The target is a DUF1617 family protein from Vagococcus, or possibly one domain of it.

Target sequence: MLLNLKNKQLVSIINFLNKLELKTKESRSRSKLSNLFTEKLEELQRDEKDLLVRFSNKDGEGNPVMIGQNYDIPQETENEWIEERTALLNETISVDCSELKVHTERLTSVLNELDMILKDEDAIAYDVLLDQLEKEGDE

Starting minibinder sequence: MSKRYPGNSLFILYFLKREANYLEKKLKEIEKSDDPKTKKLKEKLKEKIKIFKDLAKKFEEATPDELQEIFDEVKKLFE

Computed backbone of the complex, before any changes:
Amino acid sequence: MLLNLKNKQLVSIINFLNKLELKTKESRSRSKLSNLFTEKLEELQRDEKDLLVRFSNKDGEGNPVMIGQNYDIPQETENEWIEERTALLNETISVDCSELKVHTERLTSVLNELDMILKDEDAIAYDVLLDQLEKEGDE
Amino acid sequence: MSKRYPGNSLFILYFLKREANYLEKKLKEIEKSDDPKTKKLKEKLKEKIKIFKDLAKKFEEATPDELQEIFDEVKKLFE
């Protein structure tokens, strides 16, 4: 099963999953999925960092100019950096859950039986995640 | 002229939201108590929750100039 998610949705989905209060087996399945999404967030951070390195001013040795922990982006190319970052965040990624069938099934049941009030980004995270988890029946 | 951008902005956003969620849970656990000592703690928790939520919102909506200010505010929370 492949989950198709946008990079910009990862933070809200991870935070939504991690606030769920679940019993042992359900909690384990939630953690398996949450950890997989966190690995994707780490990959996204590396991709964002690669963009920053590409667009940053360079010193005499060809290294990015750092001011503290921040990259120094020339005003002349800032819009290109913002455009590339926006495209990166809007990119759809595929999360491979093929080895996690038991966990995706259990999490789907948890989400369908969830008894909590959802609002704002939690409601969106719930909808996005459940829609992806339930599409497997249509294929 | 140049602008400053952090390399870890997505994890900062994740952290800010996670901390707000954690503090909201703590507030809910003591919400029923009317004890005077607990009242002061409730007020501190509500203030911190607001700070973390406001910073997370600013981070999502930030222009380049605003991101540096947000980093300075986040740094203070760890001091």

All structures and effects on binding described here were computed, not measured.

## Variant 1: N8F

Asn8, in a binder loop, only grazed target Gln45. The predicted effect of N8F on affinity was detrimental. Phe8 made the same marginal contact, so the hydrophobic ring apparently found nowhere to bury itself.

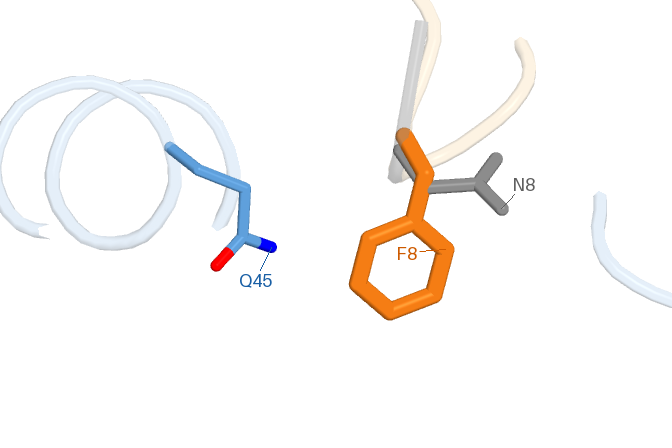
N8F beside target Gln45, with the old side chain in gray, the new one in orange and target residues in blue. Here and below, any dashes link polar atoms that lie close in one sampled model; the text goes by what most predictions agree on, which may be fewer bonds.

## Variant 2: K25Y

Lys25, in the binder's first helix, lay just within reach of target Glu21. Relative to the running best, K25Y made the modelled interaction neither stronger nor weaker. Tyr25 remained equally peripheral, which probably explains the tolerance. The mutation was not kept.

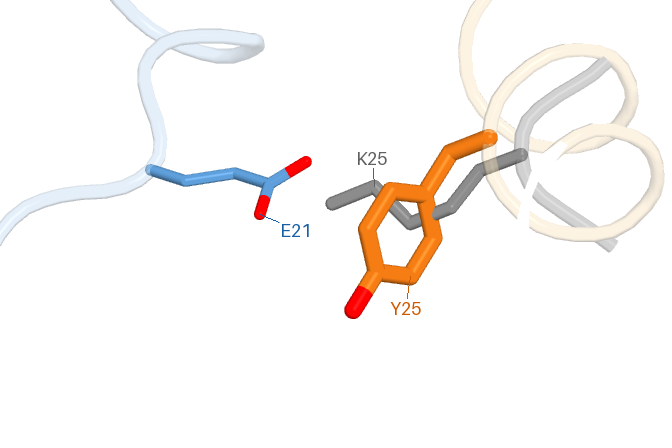
K25Y with target Glu21.

## Variant 3: F11V

Phe11, in the first helix, packed against target Leu41, Glu42 and Gln45. The F11V form was predicted to perform worse than the running best. Val11 merely brushed Gln45, and binder Tyr14 lost contact with target Ile14. New hydrogen bonds to target Gln69 evidently did not compensate. Valine may have been too short here, and its branching is poorly suited to helices.

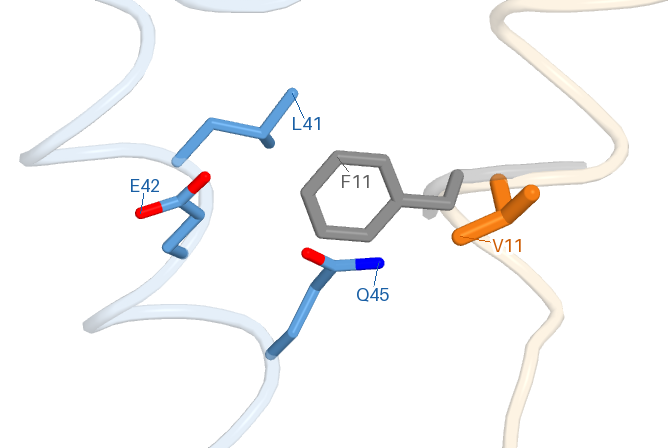
F11V with target Leu41, Glu42 and Gln45.

## Variant 4: A62G

Ala62 sat in a binder loop without lasting contact with the target. With A62G, binding was expected to be better, and this variant became the running best. Gly62 made no lasting contact either. The contacts do not explain the gain, although glycine may have eased the turn of the loop.

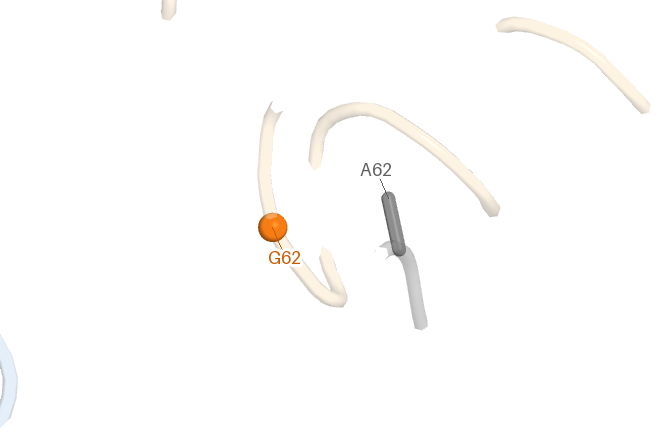
A62G, with no target residue near enough to be drawn.

## Variant 5: K17Y/K44E

Lys17, in the first helix, packed against target Glu121 and formed a salt bridge with it. Lys44, in the second helix, had no stable target partner. Under K17Y/K44E, the modelled interface became weaker. Tyr17 lay against target Asn15 and Glu121 without the salt bridge, Glu44 gained no partner, and binder Tyr14 left target Val11. The two mutations could not be judged separately from this variant.

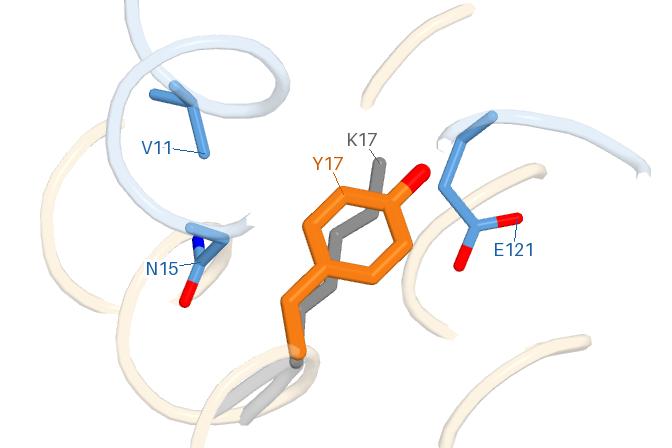
K17Y with target Val11, Asn15 and Glu121.

## Variant 6: R4E/Q68D

Arg4, in the binder's strand, rested on target Ile67 and Asn70, while Gln68, in the third helix, skimmed target Gln69 and Asn70. R4E/Q68D moved predicted binding downward. Glu4 kept the packing and added a hydrogen bond to Asn70, and Asp68 only grazed Asn70. Added negative charge near target Asp72 may have been unfavorable, though either mutation could have been responsible.

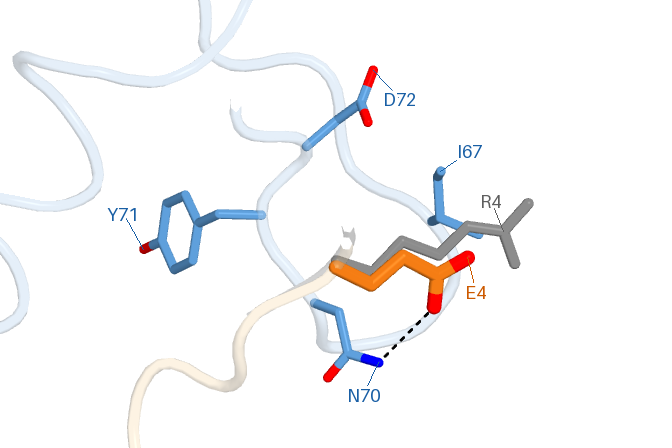
R4E with target Ile67, Asn70, Tyr71 and Asp72.

## Variant 7: Y14F/K17H

In the first helix, Tyr14 packed against target Val11, Ile14 and Asn15 and hydrogen-bonded to Asn18, while Lys17 paired with target Glu121. The computed effect of Y14F/K17H on affinity was strongly detrimental. Phe14, lacking the hydroxyl, retained only Val11 and Ile14. His17 touched target Val11, Asn15 and Glu121 but formed no salt bridge, and binder Phe11 lost target Leu41 and Glu42. These combined polar and packing losses plausibly explain the large drop.

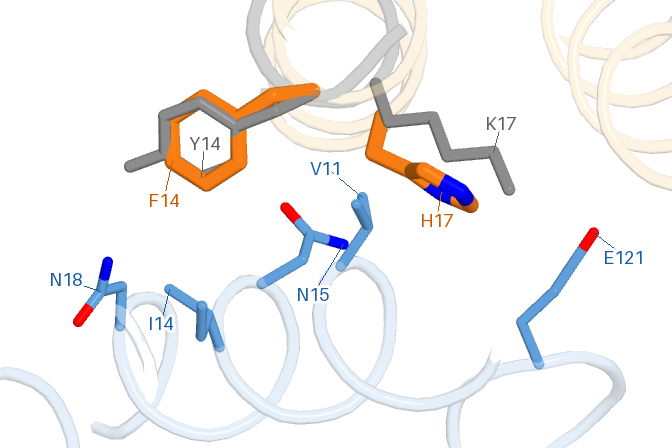
Y14F/K17H with target Val11, Ile14, Asn15, Asn18 and Glu121.

## Variant 8: N21S

Asn21, in the first helix, leaned on target Lys19. Relative to the running best, N21S made the predicted interaction weaker. The shorter Ser21 scarcely reached Lys19, a loss of packing that nothing in this variant seemed to offset.

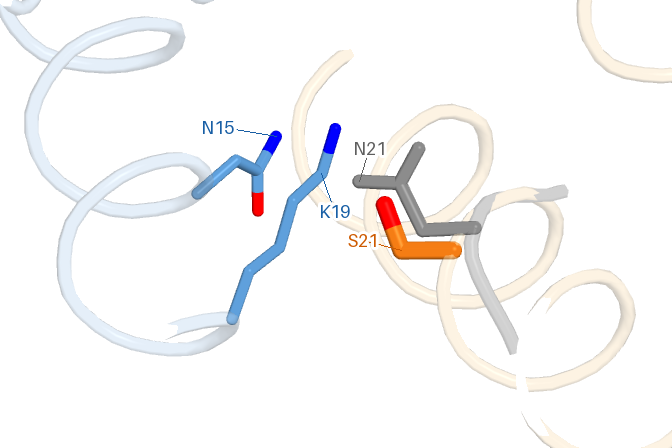
N21S with target Asn15 and Lys19.

## Variant 9: K17Y

Lys17, the salt-bridge partner of target Glu121, was now mutated alone. Against the target, the K17Y form performed worse than the running best in the prediction. Tyr17 spread over target Val11, Asn15 and Glu121, but the salt bridge disappeared and binder Phe11 lost its packing on target Leu41, Glu42 and Gln45. In this background, seating the new ring may have cost contacts farther along the helix.

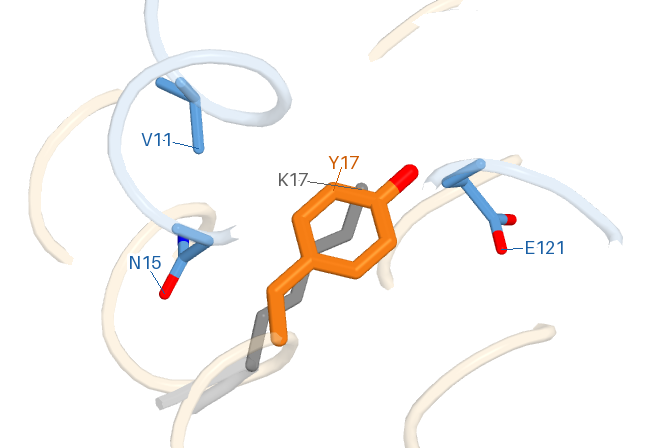
K17Y with target Val11, Asn15 and Glu121.

## Variant 10: N21S/F59I

Asn21 packed against target Lys19, and Phe59, in the second helix, had no persistent target contact. With N21S/F59I, binding was expected to be better, and both mutations were carried forward. Ser21 again scarcely reached Lys19, but the backbone of Ile59 hydrogen-bonded to target Arg85. Binder Gly7, Ser9 and Leu10 also gained backbone hydrogen bonds to target Gln45. Since N21S alone had been unfavorable, F59I probably drove the gain, perhaps by letting the helices settle differently.

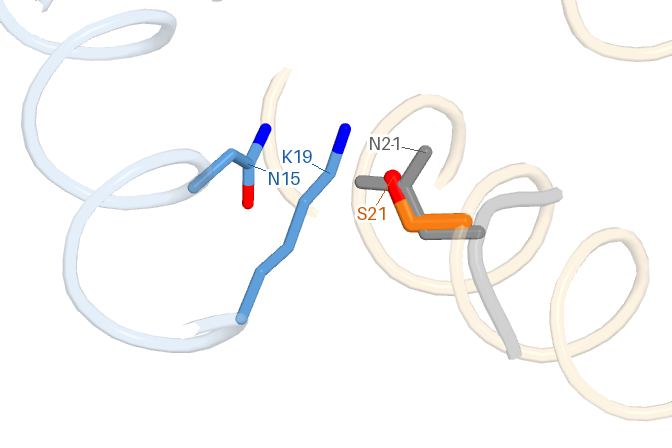
N21S with target Asn15 and Lys19.

## Variant 11: Y5L/L13F

Tyr5, in the strand, nestled among target Leu52, Ile73, Glu78 and Trp81, with a hydrogen bond to Glu78 and backbone pairing to Tyr71. Leu13, in the first helix, touched target Val11. Under Y5L/L13F, the modelled interface became much weaker. Leu5 kept the hydrophobic contacts and backbone pairing but lost Glu78, whereas Phe13 still touched Val11. Backbone hydrogen bonds to target Gln75 and Gln45 were also lost. The missing tyrosine was the likelier cause, although it was not isolated here.

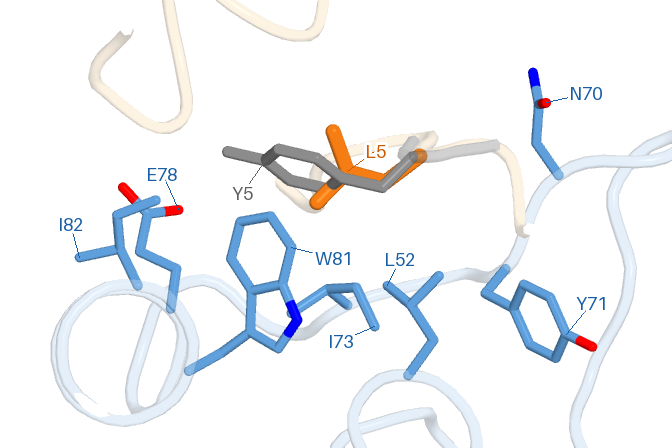
Y5L with target Leu52, Tyr71, Ile73, Glu78 and Trp81.

## Variant 12: R4Q/L13M

Arg4 lay against target Ile67 and Asn70, and Leu13 against target Val11. R4Q/L13M moved predicted binding in neither direction and was not kept. Gln4 and Met13 preserved those contacts, suggesting that position 4 could do without a positive charge and that position 13 accepted another flexible hydrophobic side chain.

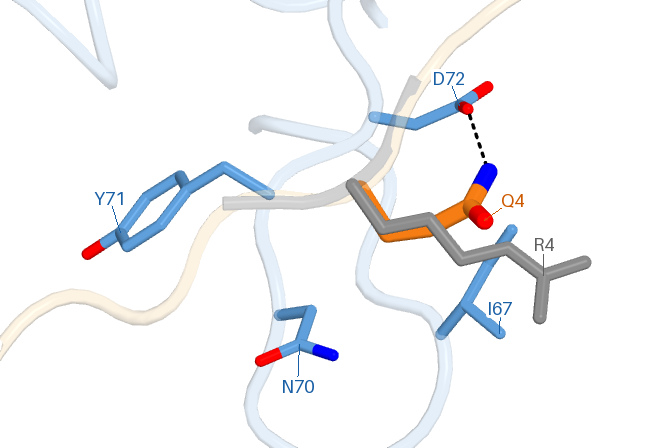
R4Q with target Ile67, Asn70, Tyr71 and Asp72.

## Variant 13: Y5D

Tyr5 occupied the site formed by target Leu52, Ile73, Glu78 and Trp81. The predicted effect of Y5D on affinity was severely detrimental. The binder could no longer be placed reliably, so no new contacts could be assigned. A short, charged aspartate would probably leave the hydrophobic site unfilled and repel Glu78.

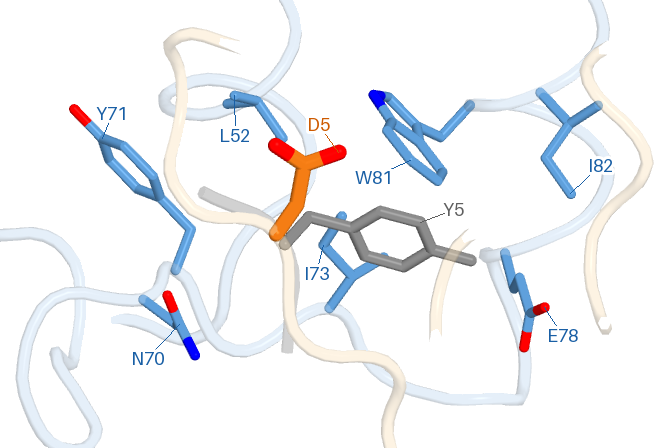
Y5D with target Leu52, Tyr71, Ile73, Glu78 and Trp81.

## Variant 14: F11N/E60H

Phe11 now packed against target Glu42 and Gln45, with a backbone hydrogen bond to the latter. Glu60, in the second helix, sat near the like-charged target Glu121. Relative to the running best, F11N/E60H made the computed interaction weaker. Asn11 retained only a hydrogen bond to Gln45, and His60 packed on target Lys8. Binder Tyr5 lost target Leu52, and Gly7 and Ser9 lost their bonds to Gln45. Relieving the repulsion was apparently insufficient, but neither mutation was tested alone.

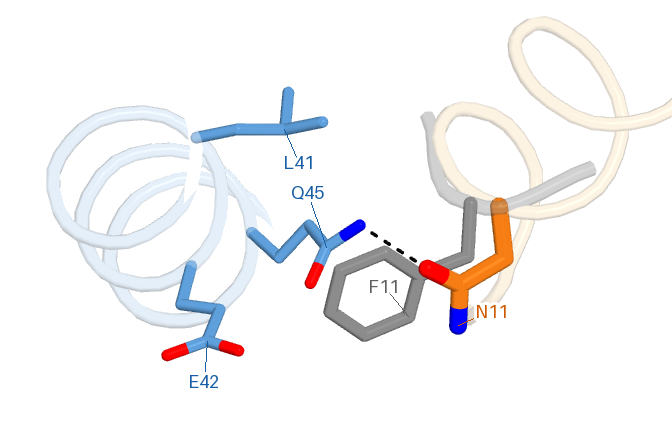
F11N with target Leu41, Glu42 and Gln45.

## Variant 15: F11R/E66G

Phe11 contacted target Glu42 and Gln45, while Glu66, in a binder loop, had no steady partner. The F11R/E66G form was predicted to perform better than the running best and replaced it. Arg11 only grazed Gln45, and Gly66 stayed clear of the target. Binder Lys3, Ser9 and Leu10 gained contacts with target Gln75, Arg85 and Leu41, respectively, although the Leu52 and Gln45 losses of the previous variant recurred. Exchanging a negative charge for a positive one may have suited this acidic target, but neither mutation could be credited alone.

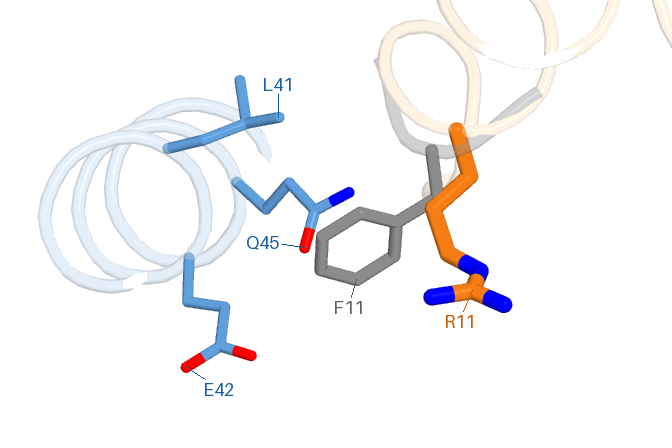
F11R with target Leu41, Glu42 and Gln45.

## Variant 16: K17Y

Lys17 now hydrogen-bonded to target Ser12 besides packing and pairing with Glu121. With K17Y, binding was expected to be better, and the mutation was kept. Tyr17 covered target Val11, Ser12, Asn15 and Glu121, and binder Glu60 no longer lay near Glu121. However, binder Tyr14 lost target Ile14 and Asn18, and Glu24 approached target Asp120, Glu121 and Asp122. Unlike in the earlier K17Y variants, the ring reached Ser12 and there was no Phe11 packing to disturb, which may explain the reversal.

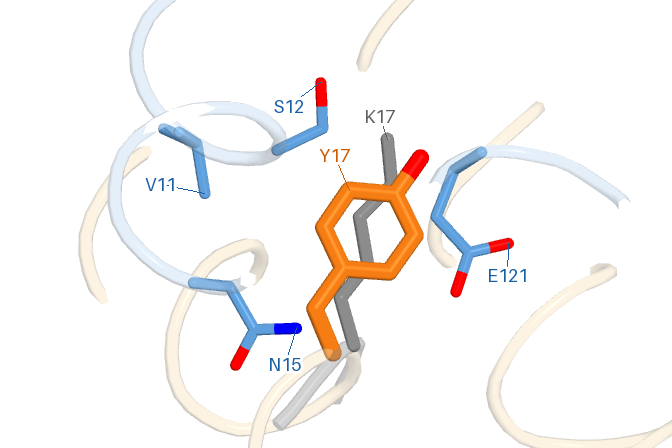
K17Y with target Val11, Ser12, Asn15 and Glu121.

## What the target wants from a binder

The best design overall carried F11R/K17Y/N21S/F59I/A62G/E66G. It had a confidently modelled interface and was predicted to bind far better than the starting design.

Final sequence: MSKRYPGNSLRILYFLYREASYLEKKLKEIEKSDDPKTKKLKEKLKEKIKIFKDLAKKIEEGTPDGLQEIFDEVKKLFE

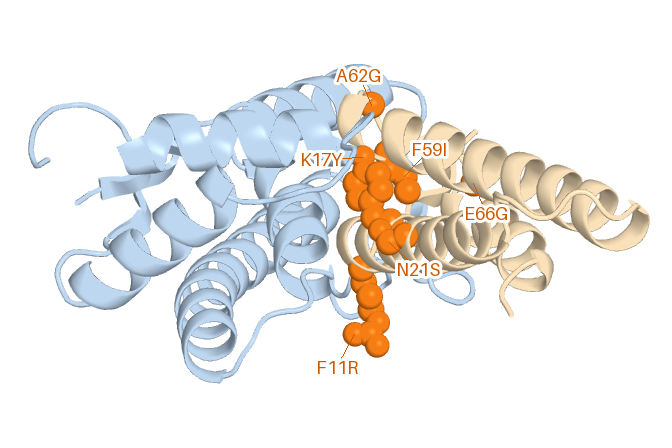
The final complex, with the target in pale blue, the binder in pale orange and side chains that differ from the start as orange spheres.

The predictions favored a binder strand paired with the target backbone at Tyr71 and Ile73, anchored by Tyr5. Its ring packed against target Ile73, Trp81 and Ile82, and it hydrogen-bonded to Glu78. Along the first helix, the best design used polar Ser9 against target Glu48 and Arg85, hydrophobic Leu10 against Leu41 and Leu44, and Leu13 and Tyr14 against Val11.

Other preferences depended on context. Tyrosine at position 17 was favored over lysine only after further mutations, and Arg11 was favored in company with Gly66. Away from the main contacts, the predictions supported Gly62 and, alongside Ser21, Ile59.

The predictions argued most strongly against replacing Tyr5, notably with an acid, and against giving up the Tyr14 hydroxyl and Lys17 charge together. They also disfavored phenylalanine at position 8, valine at position 11, and paired acids at positions 4 and 68.